Variants of an antibody Fv against a fission yeast PWWP domain

The starting design was an antibody Fv modelled against the PWWP domain of Schizosaccharomyces pombe PWWP domain-containing protein 3.

Target sequence: NGEYVLAKMSSFPWWPARVASQKSIPTEVRERLKRNFRMDNGIFVQFLPSRDYAIISSSNVLPLTVD

Starting design: VH: EVQLVESGGGLVQPGGSLRLSCAASGFIFGLAYMNWVRQAPGKGLEWVGEIKTKPDSYTTHYAESVKGRFTISRDDSKNSLYLQMNSLKTEDTAVYYCARGHPSSNYPLFNLGGNGPWGQGTTVTVSS VL: DIVMTQTPLSLSVTPGQPASISCKSSQSLLDSDGYNQLNWVLQKPGQSPQRLIYEASNRASGVPDRFSGSGSGTDFTLKISRVEAEDVGVYYCMQSLRLLTFGQGTKLEIK

The predicted pose of the binder on its target:
Amino acid sequence: NGEYVLAKMSSFPWWPARVASQKSIPTEVRERLKRNFRMDNGIFVQFLPSRDYAIISSSNVLPLTVD
Amino acid sequence: EVQLVESGGGLVQPGGSLRLSCAASGFIFGLAYMNWVRQAPGKGLEWVGEIKTKPDSYTTHYAESVKGRFTISRDDSKNSLYLQMNSLKTEDTAVYYCARGHPSSNYPLFNLGGNGPWGQGTTVTVSS
Amino acid sequence: DIVMTQTPLSLSVTPGQPASISCKSSQSLLDSDGYNQLNWVLQKPGQSPQRLIYEASNRASGVPDRFSGSGSGTDFTLKISRVEAEDVGVYYCMQSLRLLTFGQGTKLEIK
Repeated sequence: NGEYVLAKMSSFPWWPARVASQKSIPTEVRERLKRNFRMDNGIFVQFLPSRDYAIISSSNVLPLTVD
Repeated sequence: EVQLVESGGGLVQPGGSLRLSCAASGFIFGLAYMNWVRQAPGKGLEWVGEIKTKPDSYTTHYAESVKGRFTISRDDSKNSLYLQMNSLKTEDTAVYYCARGHPSSNYPLFNLGGNGPWGQGTTVTVSS
Repeated sequence: DIVMTQTPLSLSVTPGQPASISCKSSQSLLDSDGYNQLNWVLQKPGQSPQRLIYEASNRASGVPDRFSGSGSGTDFTLKISRVEAEDVGVYYCMQSLRLLTFGQGTKLEIK
């Protein structure tokens, strides 16, 4: 939660994002994202710097370990 | 720092051609529909056209005022949007903006803030 | 084409006072999911347009809460609860249900 990750959507490059908790995302946005995602393992992220919200399969999320 | 930077504007005679470019950064370009919008001197905003994304077979749509003369294309590998303008008329004189549209509905992605950002514009002047 | 009509076309406001701009569309802007595809855009002097409101009532990121949008179907309103000097510019409504169409713009000035 709140950690920086790399997230991959479809065939696009791995992209920097921040893990977003369900409570930090407006309910309407959360439900709209789930509507287009049919898997049980979704992680909510916010892509950076655009701040677009997305739901990504956990297998397509990697920790970003640069500090 | 989502950025859109238009280029390629200039002075051209009626009947001439010009190609505008828009370089995008800070978002996953291939996920977004893209638009061209123009503003003639002292006038309001006018939509020029839209290009969709790969799952939509890059379908394009155009305003009637430019249909048949303008062609929108994109290169997702270069994060670039293009506007080829042929058979230019004096009424095409305007500042041309590229603008990020909605994310494709084919992806579970939501853009907080909807359409946008907009670029800073590039000026096209069509004059004899 | 969906025609967008704004009123007024010009507005002069004392700082700190409210402002209201109306936008009417020739067709309903409700999409199949029940969302109004109506947007408000501000163009400040010498700047590119910027998004204020999407889906009729949602503020874009970074937009102050003194801006609010309302309405549904064909009738929409943008309100500024207390106008500040930085709010000057031209406000456009824009439908995004079927491609894009802009209203004529409303020029807001400080008097």

Numbering is sequential along each chain and follows no antibody scheme. Heavy-chain CDR-H3 lay along a target strand, its P108 and F110 making backbone hydrogen bonds to target I55 and Y53, while its R100 paired with target D52. Heavy-chain I28, in CDR-H1, sat against target F12, W15 and F47, and light-chain Y35 and E55 met the target helix carrying E28 and R32. All structures, and all verdicts on binding, were computed rather than measured. Each variant was built on and compared with the template, the best design so far.

1. Heavy-chain I28->V + L112->W shortened the residue on the target's aromatic cluster and enlarged the one on target Y53. The model indicated impaired binding, and the template stayed. No reliable pose emerged, so contacts could not explain the loss.

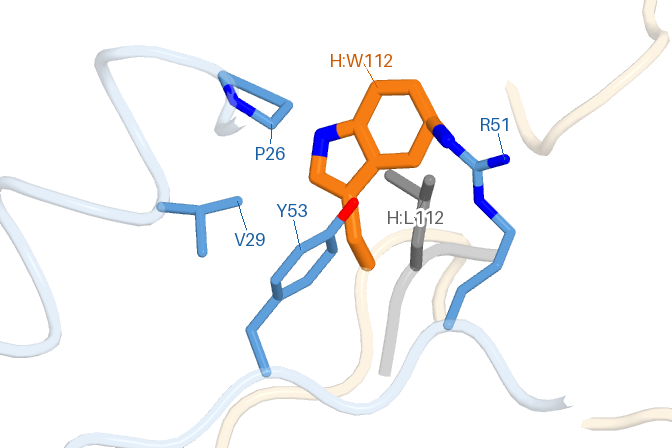
Heavy-chain L112->W near target V29, R51 and Y53, with the old side chain gray, the new one orange and target residues blue. These views use one predicted model apiece and draw its polar contacts as dashes; the description keeps to bonds found in a majority of the models.

2. Heavy-chain P108->M + L109->W replaced a proline touching target M9, F37 and I55 and a leucine touching target M9, F47 and D52. With both in place, the complex was predicted to be about as stable, and neither was kept. The methionine met target N36 and F37 without the backbone bond, and the tryptophan lost target F47. New contacts from light-chain D33 to target R35 may have compensated.

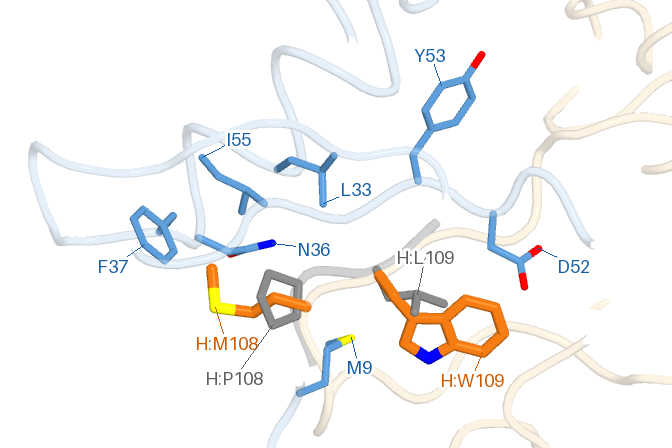
Heavy-chain P108->M + L109->W with target M9, F37, D52 and I55.

3. Heavy-chain L31->A + P108->G trimmed a CDR-H1 leucine on target M9 and F12 and removed the proline at target I55. On balance, predicted binding was unaffected, and the template stood. The alanine still reached target F12, while the glycine only grazed the surface. The contacts did not explain why this cost so little.

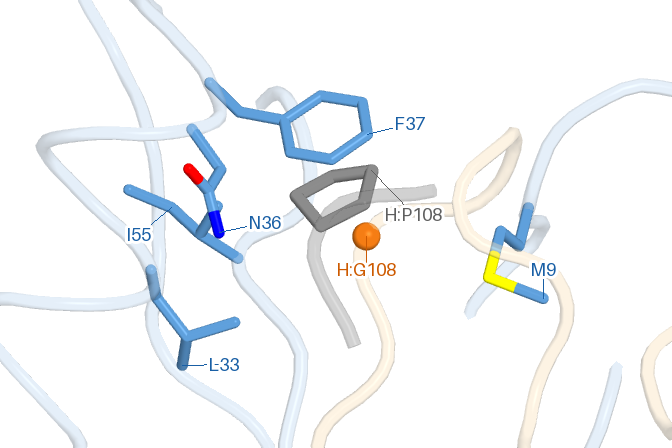
Heavy-chain P108->G with target M9, F37 and I55.

4. Heavy-chain L31->A + L112->N paired the same trim with a polar replacement for the leucine on target Y53. The model returned improved binding, and this became the template. The alanine retained target F12, the asparagine lay loosely near target R51 and D52, and heavy-chain F110 now rested on target Y53. An amide may have suited that charged edge better than leucine.

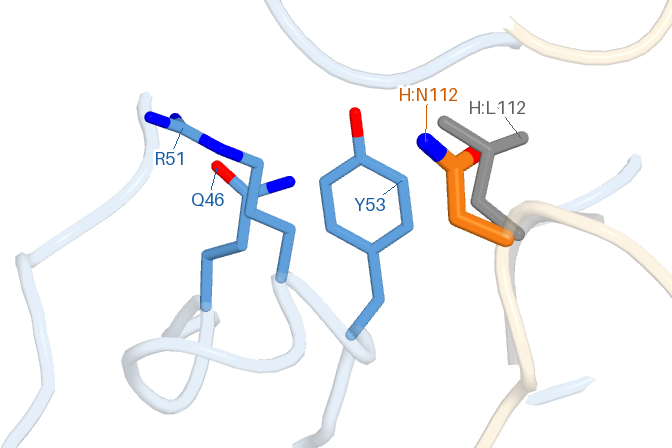
Heavy-chain L112->N with target Q46, R51 and Y53.

5. Heavy-chain A31->L + P55->A + H102->L restored leucine beside target F12 and changed CDR-H2 and CDR-H3 residues that had no lasting target contact. The resulting complex was expected to be as stable as before, so nothing was carried forward. The leucine regained target M9, while heavy-chain G26 lost its backbone bond to target S50. This hinted that the preceding gain owed more to heavy-chain N112.

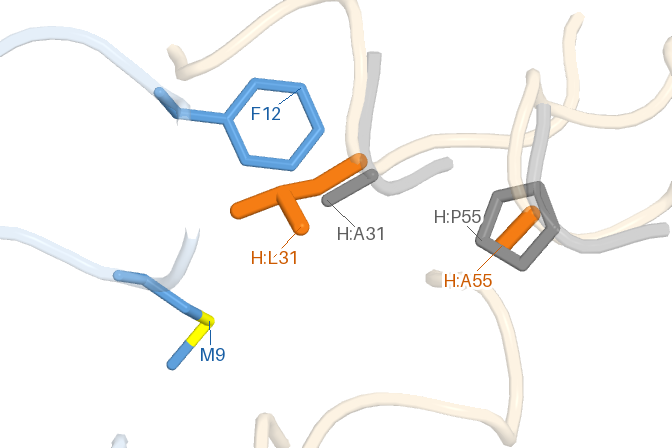
Heavy-chain A31->L + P55->A with target M9 and F12.

6. Heavy-chain I28->M + P108->G altered the isoleucine on the aromatic cluster and the proline on target M9, N36 and I55. The computed verdict was poorer binding, and both were dropped. The methionine added target M9, but the glycine lost the strand bond and heavy-chain Y107 left target M9 and S10. Without proline's ring, the loop was probably looser.

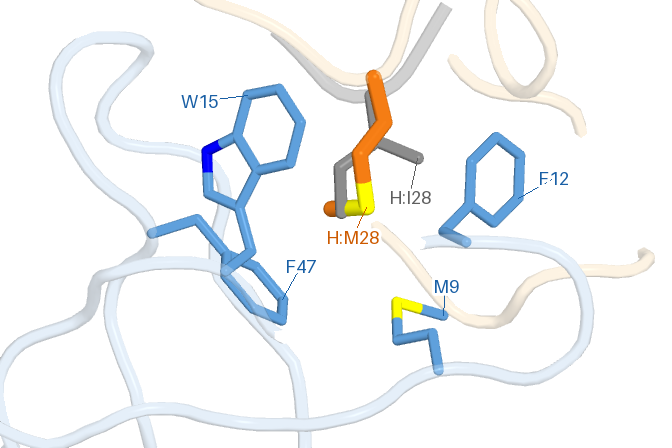
Heavy-chain I28->M with target M9, F12, W15 and F47.

7. Heavy-chain I28->Y + F110->W enlarged the residue on the aromatic cluster and the one on target V29, R32 and Y53. Modelled binding was impaired, leaving the template unchanged. The tyrosine hydrogen-bonded to the backbone of target P13, but the tryptophan lost packing against target Y53, and heavy-chain G26 lost its bond to target S50. The extra bulk may have unseated the loops.

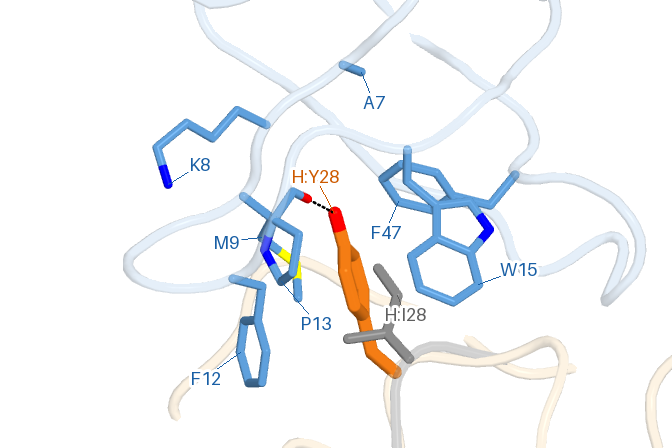
Heavy-chain I28->Y with target F12, P13, W15 and F47.

8. Heavy-chain I28->M + P108->G + F110->V repeated variant 6 while shrinking the phenylalanine on target V29, R32 and Y53. Given all three, the complex was predicted to be about as stable as with the template, which stayed. The valine kept the backbone bond to target Y53 and added target L33. As the only difference from variant 6, it apparently offset that loss, perhaps by fitting the helix more closely.

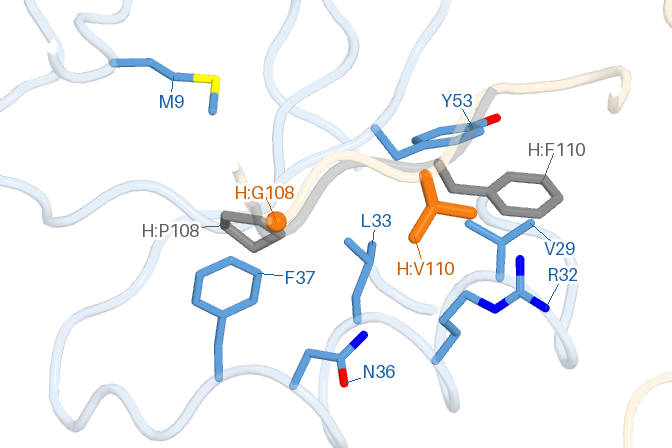
Heavy-chain F110->V + P108->G with target M9, V29, L33 and Y53.

9. Heavy-chain I28->P + F110->V + N112->H changed the residues on the aromatic cluster, on the helix and loosely beside target R51. The net prediction was far poorer binding, and the set was discarded. There was no dependable pose to inspect. Since valine had just been tolerated, suspicion fell on the histidine or the proline, which could distort CDR-H1.

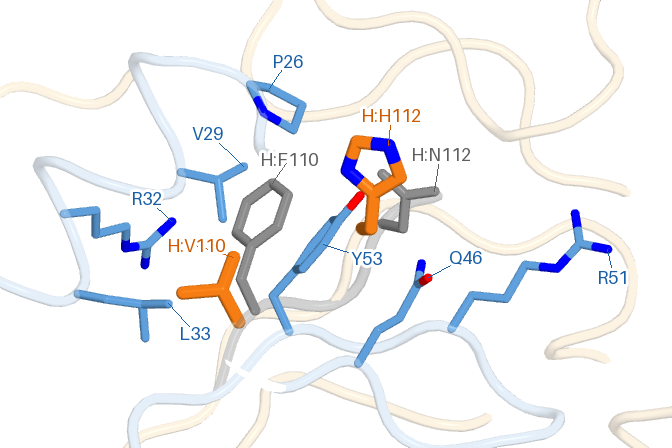
Heavy-chain F110->V + N112->H with target V29, R32, R51 and Y53.

10. Heavy-chain Y107->L + light-chain D33->Q replaced a tyrosine on target M9, S10 and F12 and a CDR-L1 aspartate salt-bridged to target R35. The model reported severely impaired binding, and the template stayed. The Fv could not be placed with confidence, so blaming the combined loss of ring and charge remained a guess.

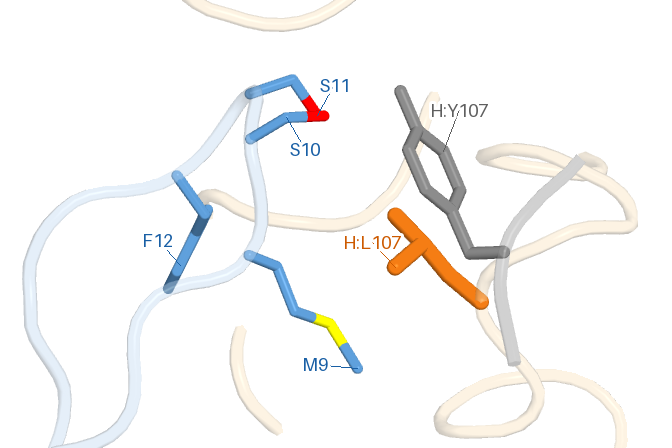
Heavy-chain Y107->L with target M9, S10 and F12.

11. Heavy-chain F110->V + N112->E shrank the phenylalanine on the helix and put an acid in place of the asparagine near target R51. With this pair, predicted stability was about the same, and neither was adopted. The valine touched target V29 and L33, whereas the glutamate only brushed the target and formed no salt bridge, so its charge seemed to go unused.

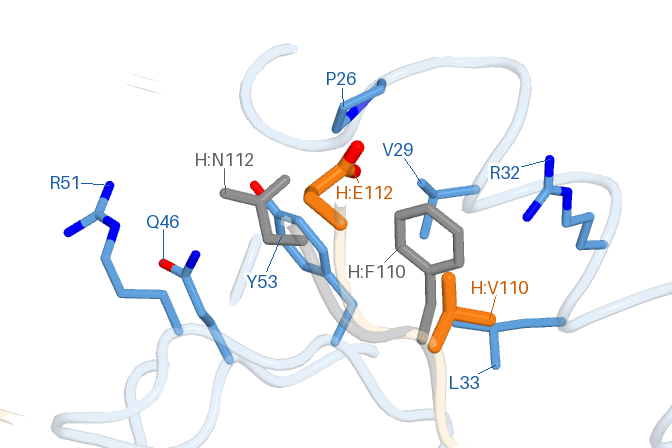
Heavy-chain F110->V + N112->E with target V29, L33, R51 and Y53.

12. Heavy-chain Y107->I + F110->M replaced two aromatics, one on target M9, S10 and F12, the other on target V29, R32 and Y53. Overall, computed binding improved, making this the template. The isoleucine held target M9 and F12, and the methionine reached target L33 with the backbone bond intact. A flexible chain may have followed the helix better than a ring, though neither substitution was tested alone.

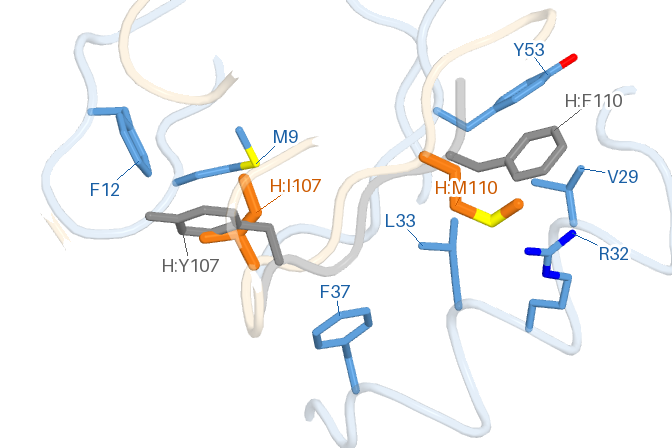
Heavy-chain F110->M + Y107->I with target M9, F12, V29 and L33.

13. Heavy-chain N106->K + M110->V + N115->R changed an asparagine grazing target F37, the methionine on the helix and an asparagine with no regular contact. The model gave impaired binding, and none was retained. The valine matched methionine's contacts, and neither basic residue found a new partner. Added positive charge may have been unwelcome near this arginine-rich site.

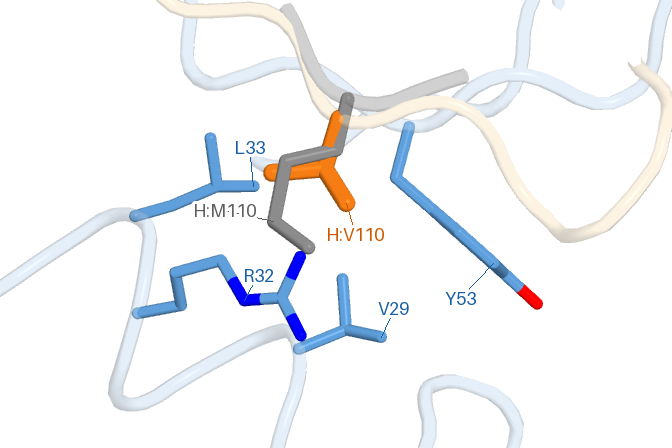
Heavy-chain M110->V with target V29, R32, L33 and Y53.

14. Heavy-chain A32->F + I107->Y + M110->V changed a CDR-H1 alanine without steady contact, the isoleucine on target M9 and F12, and the methionine on the helix. Carrying these, the complex was predicted to be more stable, and the variant became the template. The tyrosine recovered target S10, the valine held the helix and the phenylalanine just reached target D52. The new ring may have braced the loops, but the credit could not be divided.

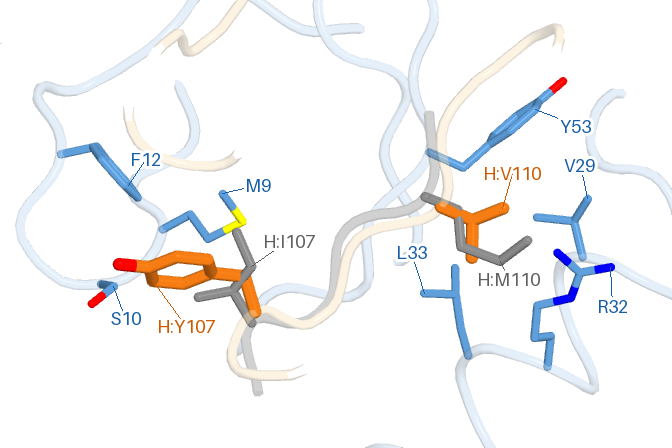
Heavy-chain M110->V + I107->Y with target S10, F12, V29 and L33.

15. Heavy-chain Y107->F + P108->G removed the hydroxyl from the tyrosine on target M9, S10 and F12, and the proline ring from against target M9, F37 and M39. The upshot was poorer predicted binding, so the template stood. The phenylalanine kept all three contacts, whereas the glycine lost its packing and the bond to target I55, making it the likelier cause.

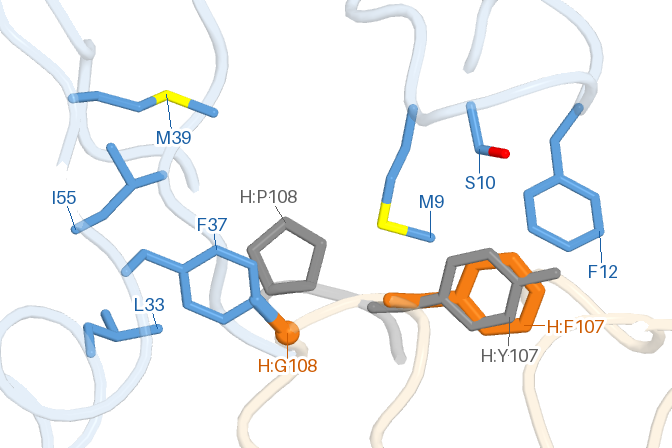
Heavy-chain P108->G + Y107->F with target M9, F12, F37 and I55.

16. Heavy-chain R100->H + N106->R + P108->L replaced the arginine paired with target D52, the asparagine near target F37 and the proline bonded to target I55. Modelled binding fell sharply, and all were rejected. Neither the histidine nor the new arginine held a contact, and the leucine touched target F37 and I55 without the backbone bond. The lost salt bridge plausibly mattered most, since other variants lacking the proline had suffered less.

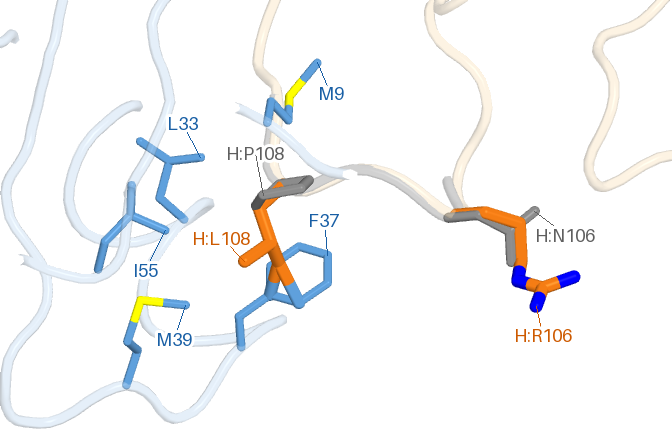
Heavy-chain P108->L + N106->R with target M9, F37, M39 and I55.

17. Heavy-chain Y107->L + L109->M changed the tyrosine on target M9, S10 and F12 and the leucine on target M9 and F47. With both, the complex was expected to be less stable, and the template stayed. The methionine kept the same partners, but the new leucine missed target S10 and heavy-chain V110 lost target V29. New hydrogen bonds from light-chain Y35 to the helix apparently did not repay the lost packing.

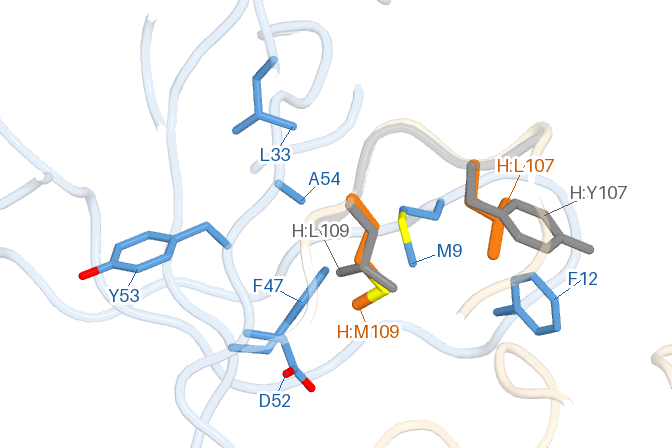
Heavy-chain L109->M + Y107->L with target M9, F12 and F47.

18. Heavy-chain P108->G + N112->Y replaced the proline at target I55 and the asparagine, which by now lay on target R51 with a backbone hydrogen bond to target D52. The computed result was poorer binding, and neither was kept. The tyrosine reproduced the asparagine's contacts while the glycine scarcely met the target, again pointing to the missing proline.

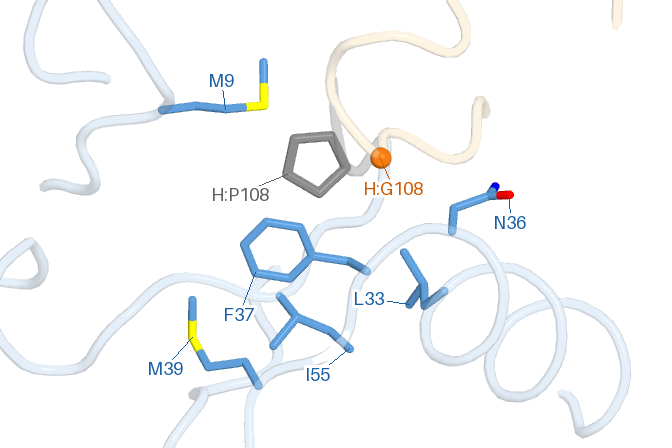
Heavy-chain P108->G with target M9, F37, M39 and I55.

19. Heavy-chain I28->M + heavy-chain P108->G + light-chain Q37->L changed the isoleucine on the aromatic cluster, the same proline and a CDR-L1 glutamine with no lasting contact. The model showed impaired binding, and the template remained. The methionine added target M9 and the leucine skimmed target R32. As in variant 6, the strand bond went and heavy-chain Y107 left target M9 and S10, suggesting a loosened CDR-H3.

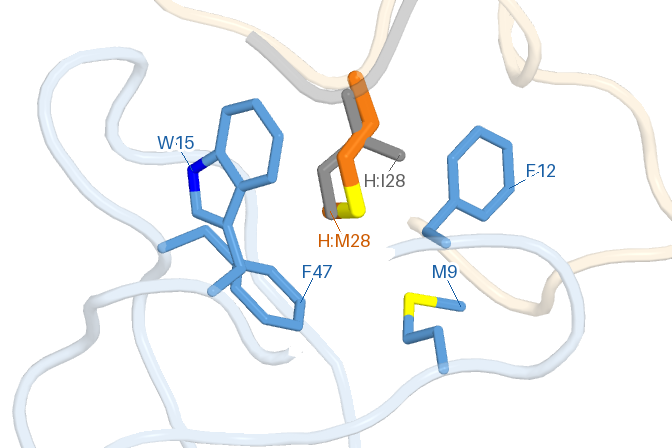
Heavy-chain I28->M with target M9, F12, W15 and F47.

The best design was variant 14, predicted to bind far better than the start and modelled with a confident interface. Its net substitutions were heavy-chain L31->A + A32->F + F110->V + L112->N.

Final design: VH: EVQLVESGGGLVQPGGSLRLSCAASGFIFGAFYMNWVRQAPGKGLEWVGEIKTKPDSYTTHYAESVKGRFTISRDDSKNSLYLQMNSLKTEDTAVYYCARGHPSSNYPLVNNGGNGPWGQGTTVTVSS VL: DIVMTQTPLSLSVTPGQPASISCKSSQSLLDSDGYNQLNWVLQKPGQSPQRLIYEASNRASGVPDRFSGSGSGTDFTLKISRVEAEDVGVYYCMQSLRLLTFGQGTKLEIK

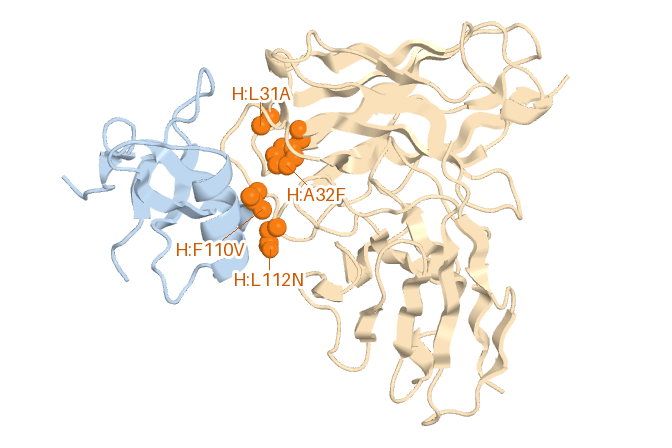
The whole final complex, with the target pale blue, the binder pale orange and side chains that differ from the start as orange spheres.

For this target, the predictions favored a hydrophobic CDR-H3 held by backbone bonds to target Y53 and I55. In the heavy chain, that meant proline at 108, leucine at 109 against target M9 and F47, and valine or methionine at 110 against target V29, R32 and L33. Tyrosine or isoleucine served at heavy-chain 107, over target M9 and F12. Around this core, the best design had heavy-chain I28 on the aromatic cluster and a small polar residue at heavy-chain 112, with salt bridges from heavy-chain R100 to target D52 and from light-chain E55 to target R32.

The predictions gave no encouragement to replacing heavy-chain I28, R100 or P108, to leucine at heavy-chain 107, or to extra positive charge in CDR-H3. Each was tried only alongside other substitutions, so these cautions are inferences, but no variant carrying one was predicted to bind better than its template.